The target is an acyltransferase from the Bacteroidota/Chlorobiota group; the sequence may be one domain of it.

Target sequence: MDEGVFISQHCTVSGTVHIGRNTLIGGFVTIIDGNHVFSDSASPVKTQGGVQKPIDIGEDVWIGTNSVILQGVRIGDHAVVAANATVTKDVPDWAVVAGTPARVIRDRREEA

Starting binder sequence: MRKYSKAELREIARRALEDVRRRAERGEVILQSPEEFERQFDRAAPRMERMAVPEEEVFQFLASMHIPRRVPQ

Predicted complex (target, then binder):
């Protein structure tokens, strides 16, 4: 339980997720740890095999609105996940990732 | 990418409200109450001021705070 975390409205967070301090999570974000997706639907969307993979989101992270974070993903400290991204792989510290599937598009430490 | 002051965040939020209000008039989303928006804004703004992100990310983040849920299309 980390200080300063803000999670906006209508986010789905399933299972074991660690979120570092000062991290901001936008609205309509889905974080999936290997269980079926939480929904009002009666049908499960997907079941992964036996071992659940925790999701680890670092400190000072920005998770953009409508993004999806898949099981087992580690998002590094100071990373930015752009809105509408689908994160399928680990995100390095300080990286900006975008897209579906998300790819690193810059490092925040690079001077413009 | 740069940091936005609280005053700048409020201006972006005001523009986001205009956009969301139009979408709500078309039946696409439900508009958040002004009171609940302000509570969320006050909680989020100190953290948002410390994050250097593109303006579009800020706009979408704040727009999502004006939408408690979407209407299915």
């Amino acid at each position: 339980m980390d200080e300063g975390v803000f999670i906006s409205q209508h986010c789905t967070v399933s299972g074991t997720v660690h979120i570092g301090r000062n991290t901001l999570i936008g609205g309509f974000v889905t974080i999936i740890d290997g269980n079926h997706v939480f929904s009002d639907s009666a049908s499960p969307v997907k079941t992964q095999g036996g071992v659940q993979k925790p999701i680890d989101i670092g400190e000072d992270v920005w998770i953009g609105t409508n993004s999806v974070i898949l099981q087992g993903v580690r998002i590094g400290d100071h990373a930015v996940v752009a809105a509408n991204a689908t994160v399928t792989k680990d995100v390095p510290d300080w990286a900006v990732v975008a897209g579906t599937p998300a790819r690193v598009i810059r490092d925040r430490r690079e001077e413009a | 990418m740069r940091k936005y002051s609280k005053a700048e965040l409020r201006e972006i939020a005001r523009r986001a409200l205009e956009d969301v209000r139009r979408r709500a008039e078309r039946g696409e989303v439900i508009l958040q109450s002004p009171e609940e928006f302000e509570r969320q804004f006050d909680r989020a703004a100190p953290r948002m001021e410390r994050m250097a992100v593109p303006e579009e990310e800020v706009f979408q983040f704040l727009a999502s705070m004006h939408i408690p849920r979407r209407v299915p299309q």

Every structure and every binding effect described here is computed; plausible as they may be, they are predictions and not measurements.

If the binder carried Q60S, would its binding to the target get stronger?

Result: No, binding is predicted to stay about the same as in the template, which is the best design so far and here the starting design. Q60 sits on the binder's third helix, where its backbone hydrogen-bonds to the target's T65 and its side chain to the target's N84. S60 keeps the backbone bond but loses the one to N84, probably because serine is shorter. That side-chain bond seems to add little. The template stays unchanged.

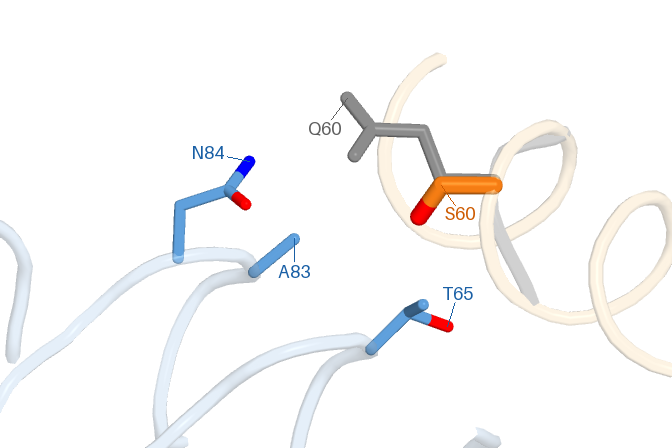
Close-up of Q60S near target residues T65, A83 and N84, with the old side chain in gray, the new one in orange and the target's residues in blue. Only one of the repeated predictions is pictured each time, with dashes for its possible hydrogen bonds; the text counts only contacts that most of the models share.

Indicate whether F61R raises, lowers, or preserves binding to the target.

Result: Lowers it, by a large margin, in the prediction. On the third helix, the template's F61 lies against the target's F6, L24, I25, G26 and W62, a largely nonpolar surface. With R61 the model no longer settles on a reliable placement of the binder, so no new contacts can be read. A likely reason is that arginine brings a positive charge to a place that suits a greasy side chain. The mutation is dropped.

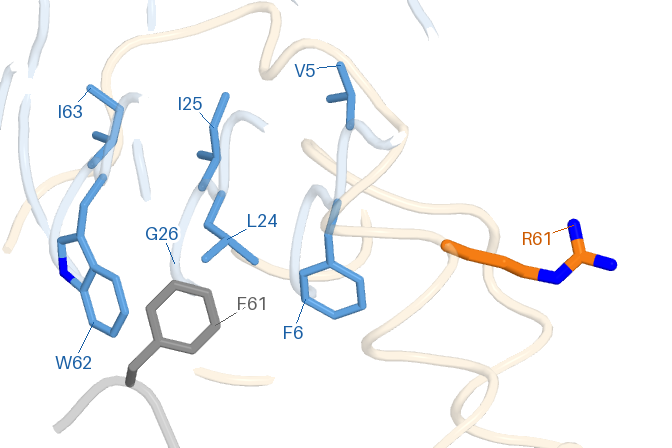
Close-up of F61R, with the variant laid onto the earlier design's pose, near target residues V5, F6, L24, I25, G26, W62 and I63.

Tell me if M1I compromises binding.

Result: No, binding is predicted to remain intact, about level with the template. M1 is at the binder's loose N-terminus, resting against the target's R106. I1 keeps that contact and adds the target's R108. Elsewhere, the binder's M51 gains L24 and the backbone of its A52 bonds to R108, while Q60 loses its bond to N84. One nonpolar side chain replaces another here, which may be why little changes. The template stays as it was.

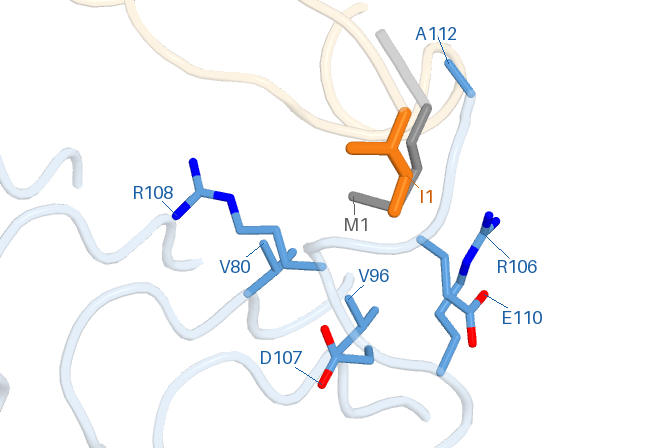
Close-up of M1I near target residues V80, V96, R106, D107, R108, E110 and A112.

Rate Q40H as a modification to the binder's binding.

Result: Neutral, most likely; the design is predicted to bind about as well as the template. Q40, on the second helix, hydrogen-bonds to the target's Q9 and also lies against Q9 and F6. H40 still lies against Q9 but gives up the hydrogen bond and the contact with F6. Histidine is polar too and remains beside Q9, which may be enough at this spot. The mutation is not carried forward.

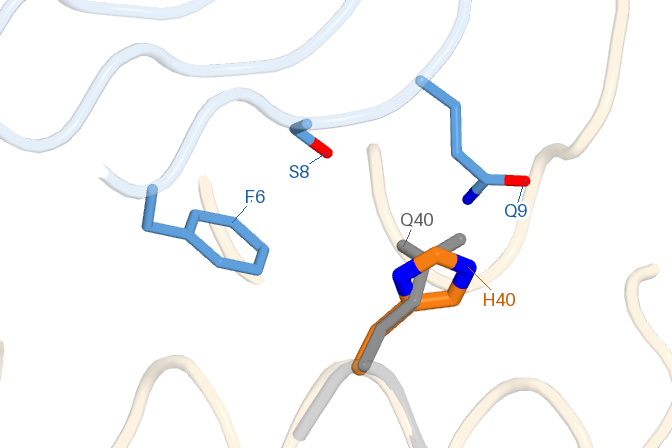
Close-up of Q40H near target residues F6, S8 and Q9.

I'd be very thankful if you could tell me whether the R69Y variant loses or gains affinity relative to the template.

Result: Neither gain nor loss is predicted. R69 is near the binder's C-terminus, in its second strand, against the target's H10. Y69 holds the same contact, plausibly because its flat aromatic ring can rest against histidine as well. Farther away, M1 loses R106, Q40 loses F6 and Q60 loses its bond to N84, without a visible cost. The template is kept.

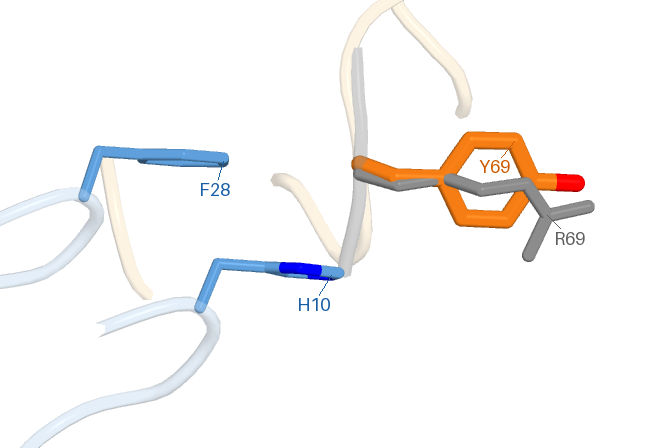
Close-up of R69Y near target residues H10 and F28.

Would you expect P68G to help this binder engage the target?

Result: Yes, it should help, and the predicted gain is large. P68, in the second strand, has only a glancing contact with the target's Q9 and H10, and G68 keeps just the one with H10. The changes that stand out are nearby and beyond: the backbone of the binder's I67 now hydrogen-bonds to H10, and the side chain of its E57 to W62. M1 lets go of R106. Glycine is far more flexible than proline, so it may let the neighboring backbone settle better. P68G joins the template.

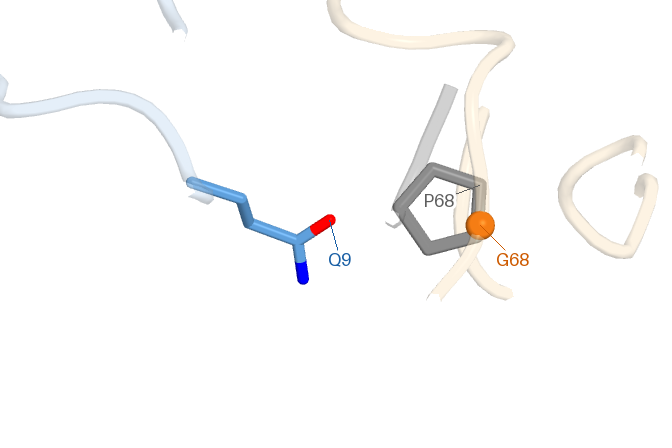
Close-up of P68G near target residue Q9.

If the binder carried R47M, would its binding to the target get stronger?

Result: Yes, it is predicted to get stronger. In the template, R47 on the second helix hydrogen-bonds to the backbone of the target's G4 and lies against G4 and L24. M47 gives up that bond but spreads over G4, V5, F6, N22 and L24. The binder's M1 also regains R106. An uncharged, nonpolar side chain probably suits V5, F6 and L24 better than arginine does. R47M joins the template alongside P68G.

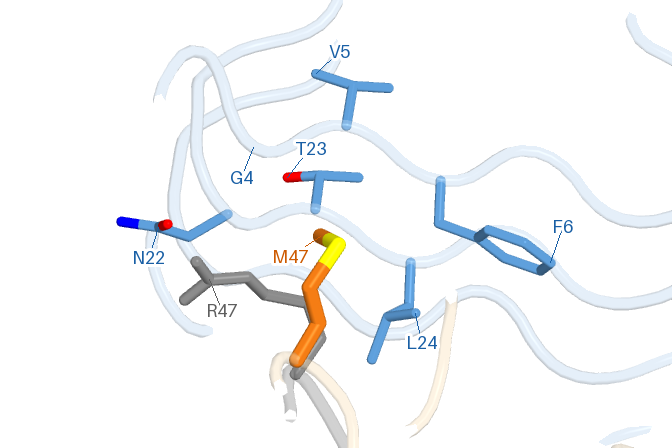
Close-up of R47M near target residues G4, V5, F6, N22, T23 and L24.

Indicate whether M47P raises, lowers, or preserves binding to the target.

Result: Lowers it, and the predicted loss is large. M47 is the residue just adopted, covering the target's G4, V5, F6, N22 and L24 from the second helix. With P47, the modelled complex has no dependable arrangement, so the fate of those contacts is unknown. Proline tends to disrupt helices, which is a likely cause, even though it is nonpolar like methionine. The template keeps M47.

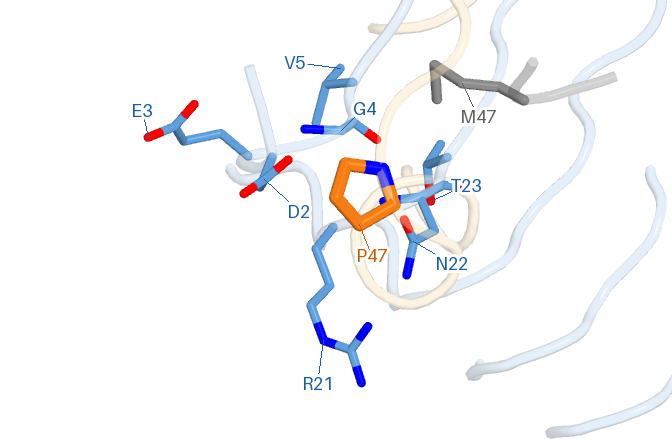
Close-up of M47P, with the variant laid onto the earlier design's pose, near target residues D2, E3, G4, V5, R21, N22 and T23.

Tell me if M48A compromises binding.

Result: No, binding is predicted to stay intact, about equal to the template's. M48, next along the second helix, rests on the target's L24 and W62. The much smaller A48 keeps only a faint contact with L24. Other contacts shift: the binder's A52 gains a backbone bond to R108 and Q60 reaches A83, while E57 loses its bond to W62 and F61 loses I25. These exchanges may offset the missing bulk. The template retains M48.

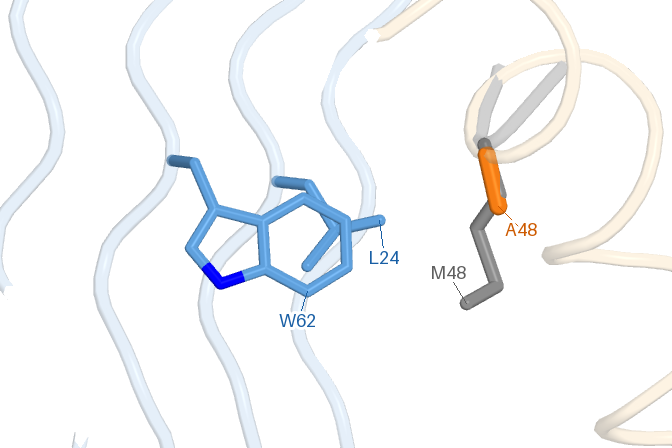
Close-up of M48A near target residues L24 and W62.

Rate I67P as a modification to the binder's binding.

Result: Harmful, most likely; predicted binding is far worse than the template's. Yet I67, in the loop after the third helix, has the same contacts before and after: a backbone hydrogen bond to the target's H10 and packing against F28. The binder's M65 even gains F6. The contacts therefore don't explain the loss. Proline's rigid backbone may strain the loop, but that is only an inference. The mutation is dropped.

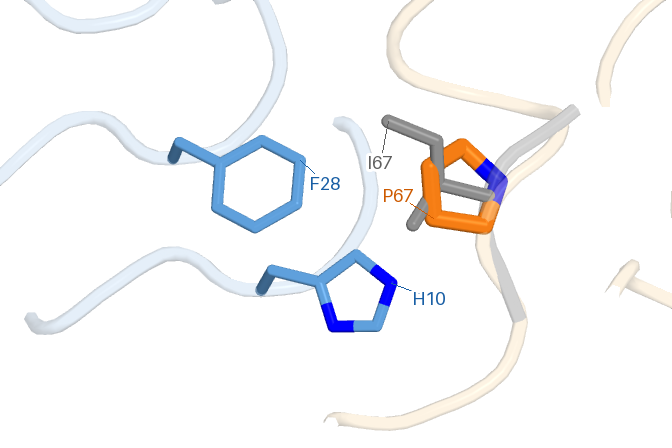
Close-up of I67P near target residues H10 and F28.

I'd be very thankful if you could tell me whether the Q32E variant loses or gains affinity relative to the template.

Result: It is predicted to gain affinity. Q32 sits in a loop ahead of the second helix and hydrogen-bonds to the target's Q9. E32 loses that bond and merely grazes Q9. Meanwhile the backbones of the binder's S64 and I67 both gain hydrogen bonds to Q9, M65 reaches F6, and M1 leaves R106. The benefit may come from these new contacts, though how a negative charge at position 32 would bring them about is unclear. Q32E joins the template.

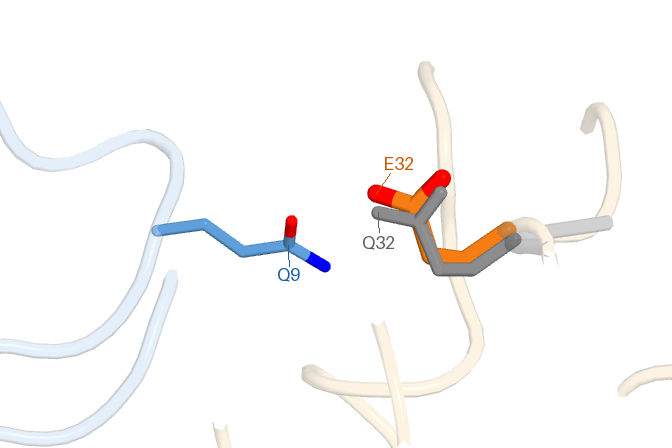
Close-up of Q32E near target residue Q9.

Would you expect M1E to help this binder engage the target?

Result: No, engagement seems unaffected in the prediction. In the current template, M1 only brushes the target's R108. E1 forms a salt bridge with R106 instead, as expected when a negative side chain meets a positive one. At a flexible chain end, such a bond may be worth little overall. The template keeps M1.

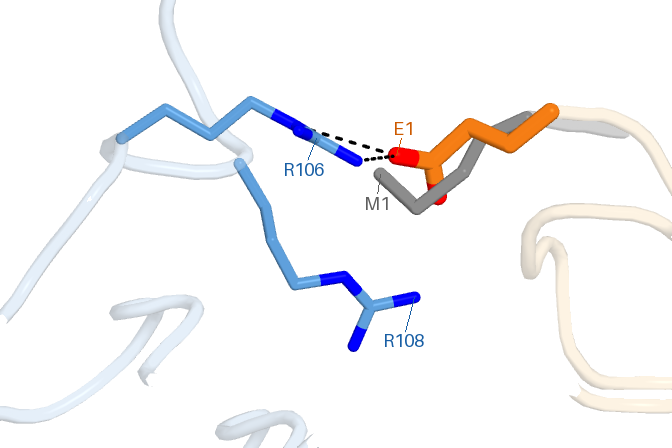
Close-up of M1E near target residues R106 and R108.

If the binder carried F61M, would its binding to the target get stronger?

Result: No, binding is predicted to stay about the same. F61 touches the target's F6, L24, I25, G26 and W62; M61 keeps L24, G26 and W62. Around it, the binder's E36 gains a hydrogen bond to Q9, while S64 loses its bonds to Q9 and to the backbone of G27. Methionine is also nonpolar, which probably helps it stand in for phenylalanine here. The template is unchanged.

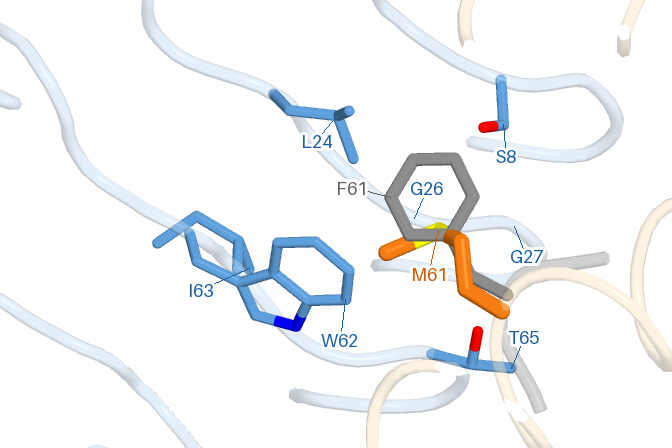
Close-up of F61M near target residues S8, L24, G26, G27, W62, I63 and T65.

Indicate whether M47P, now tested in the template that includes Q32E, raises, lowers, or preserves binding to the target.

Result: Lowers it, again by a large predicted margin. M47 still covers the target's G4, V5, F6, N22 and L24, and once more P47 leaves the model without a trustworthy placement. The added Q32E does not rescue it. Disruption of the second helix by proline remains the likeliest reading. M47 stays.

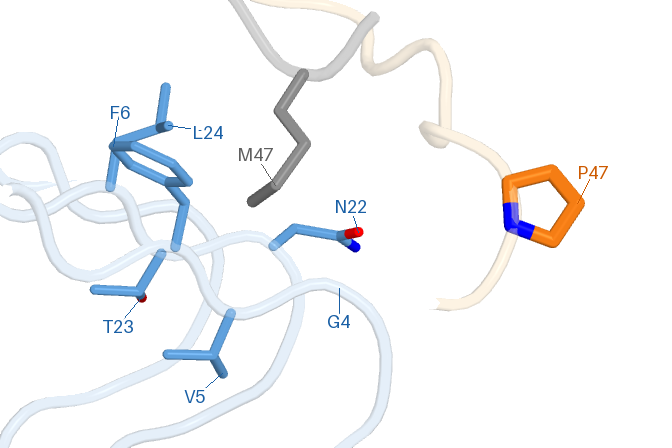
Close-up of M47P, with the variant laid onto the earlier design's pose, near target residues G4, V5, F6, N22, T23 and L24.

Tell me if S64G compromises binding.

Result: No, binding is predicted to hold at about the template's level. S64, on the third helix, makes a backbone hydrogen bond to the target's Q9, a side-chain bond to the backbone of G27, and contact with F28. Glycine has no side chain to keep the G27 bond, and G64 only skims Q9, F28 and T65. E57 also loses its bond to W62. Why so many losses cost so little is not clear from the contacts. The template keeps S64.

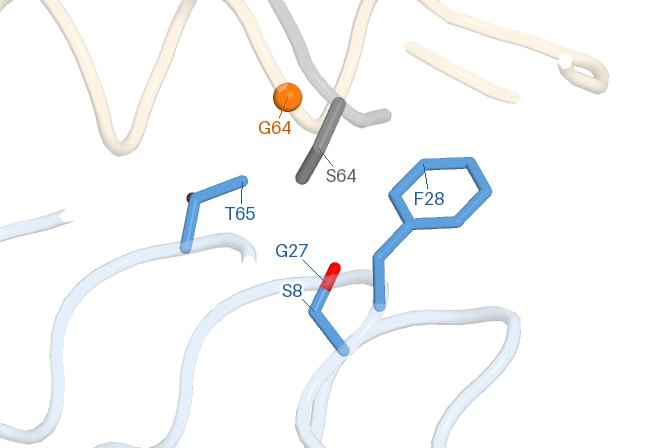
Close-up of S64G near target residues S8, G27, F28 and T65.

Rate R50H as a modification to the binder's binding.

Result: Neutral, most likely, with predicted binding about the same. R50, toward the end of the second helix, has only a marginal contact with the target's N22, and H50 has no lasting contact at all. With so little at stake in the template, the exchange plausibly has little to disturb. R50 is kept.

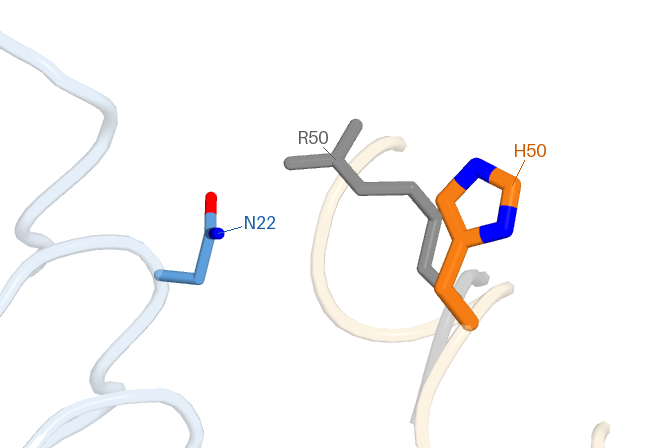
Close-up of R50H near target residue N22.

I'd be very thankful if you could tell me whether the F61A variant loses or gains affinity relative to the template.

Result: Neither gain nor loss is predicted. Of F61's contacts with the target's F6, L24, I25, G26 and W62, the small A61 keeps only W62. The binder's E36 gains a bond to Q9, but E57 loses its bond to W62 and S64 its backbone bond to Q9. Alanine is small but still nonpolar, so the site may tolerate lost bulk here. The template keeps F61.

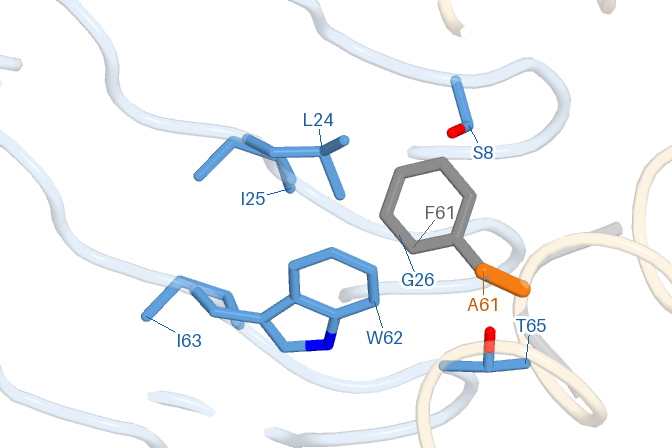
Close-up of F61A near target residues S8, L24, I25, G26, W62, I63 and T65.

Would you expect M1I, now tested in the current template, to help this binder engage the target?

Result: No, it should hinder engagement, and the predicted loss is large. I1 actually settles against the target's R106, where M1 only brushed R108. Elsewhere, E57 loses its bond to W62 and S64 its backbone bond to Q9. Those losses don't settle the matter, since other designs lose the same bonds and hold level. The same mutation was neutral in the starting design, so its effect appears to depend on the surrounding sequence. M1 stays.

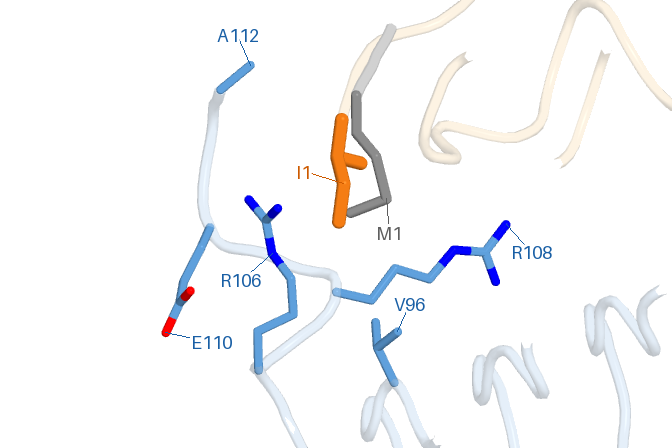
Close-up of M1I near target residues V96, R106, R108, E110 and A112.

The overall best is the design carrying R47M + P68G + Q32E, predicted to bind far better than the starting design.

Final binder sequence: MRKYSKAELREIARRALEDVRRRAERGEVILESPEEFERQFDRAAPMMERMAVPEEEVFQFLASMHIGRRVPQ

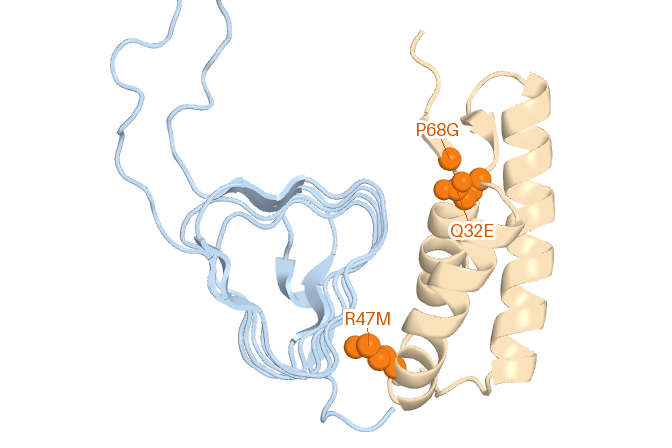
The whole final complex, with the target in pale blue, the binder in pale orange, and the side chains that differ from the start shown as orange spheres.

What does this target want from a binder? The predictions favor a nonpolar face on the second and third helices, set against the target's F6, L24 and W62. At position 47, they favor methionine over arginine, and proline is to be avoided. At position 61, phenylalanine makes the broadest contact; methionine and alanine are tolerated, but arginine is not. At position 48, methionine can shrink to alanine without a clear cost.

Near the C-terminus, the predictions favor flexible glycine over proline at position 68, and they warn against proline at 67, where backbone bonds reach the target's Q9 and H10. In the loop at position 32, glutamate is favored over glutamine, for reasons the contacts leave open.

Polar contacts need more caution. Side-chain bonds from positions 40, 60 and 64 can each be lost with little predicted change, and a new salt bridge at position 1 brings no clear gain. Position 1 also shows that a mutation neutral in one design can be harmful in another, so a change is best tested again whenever the template moves on.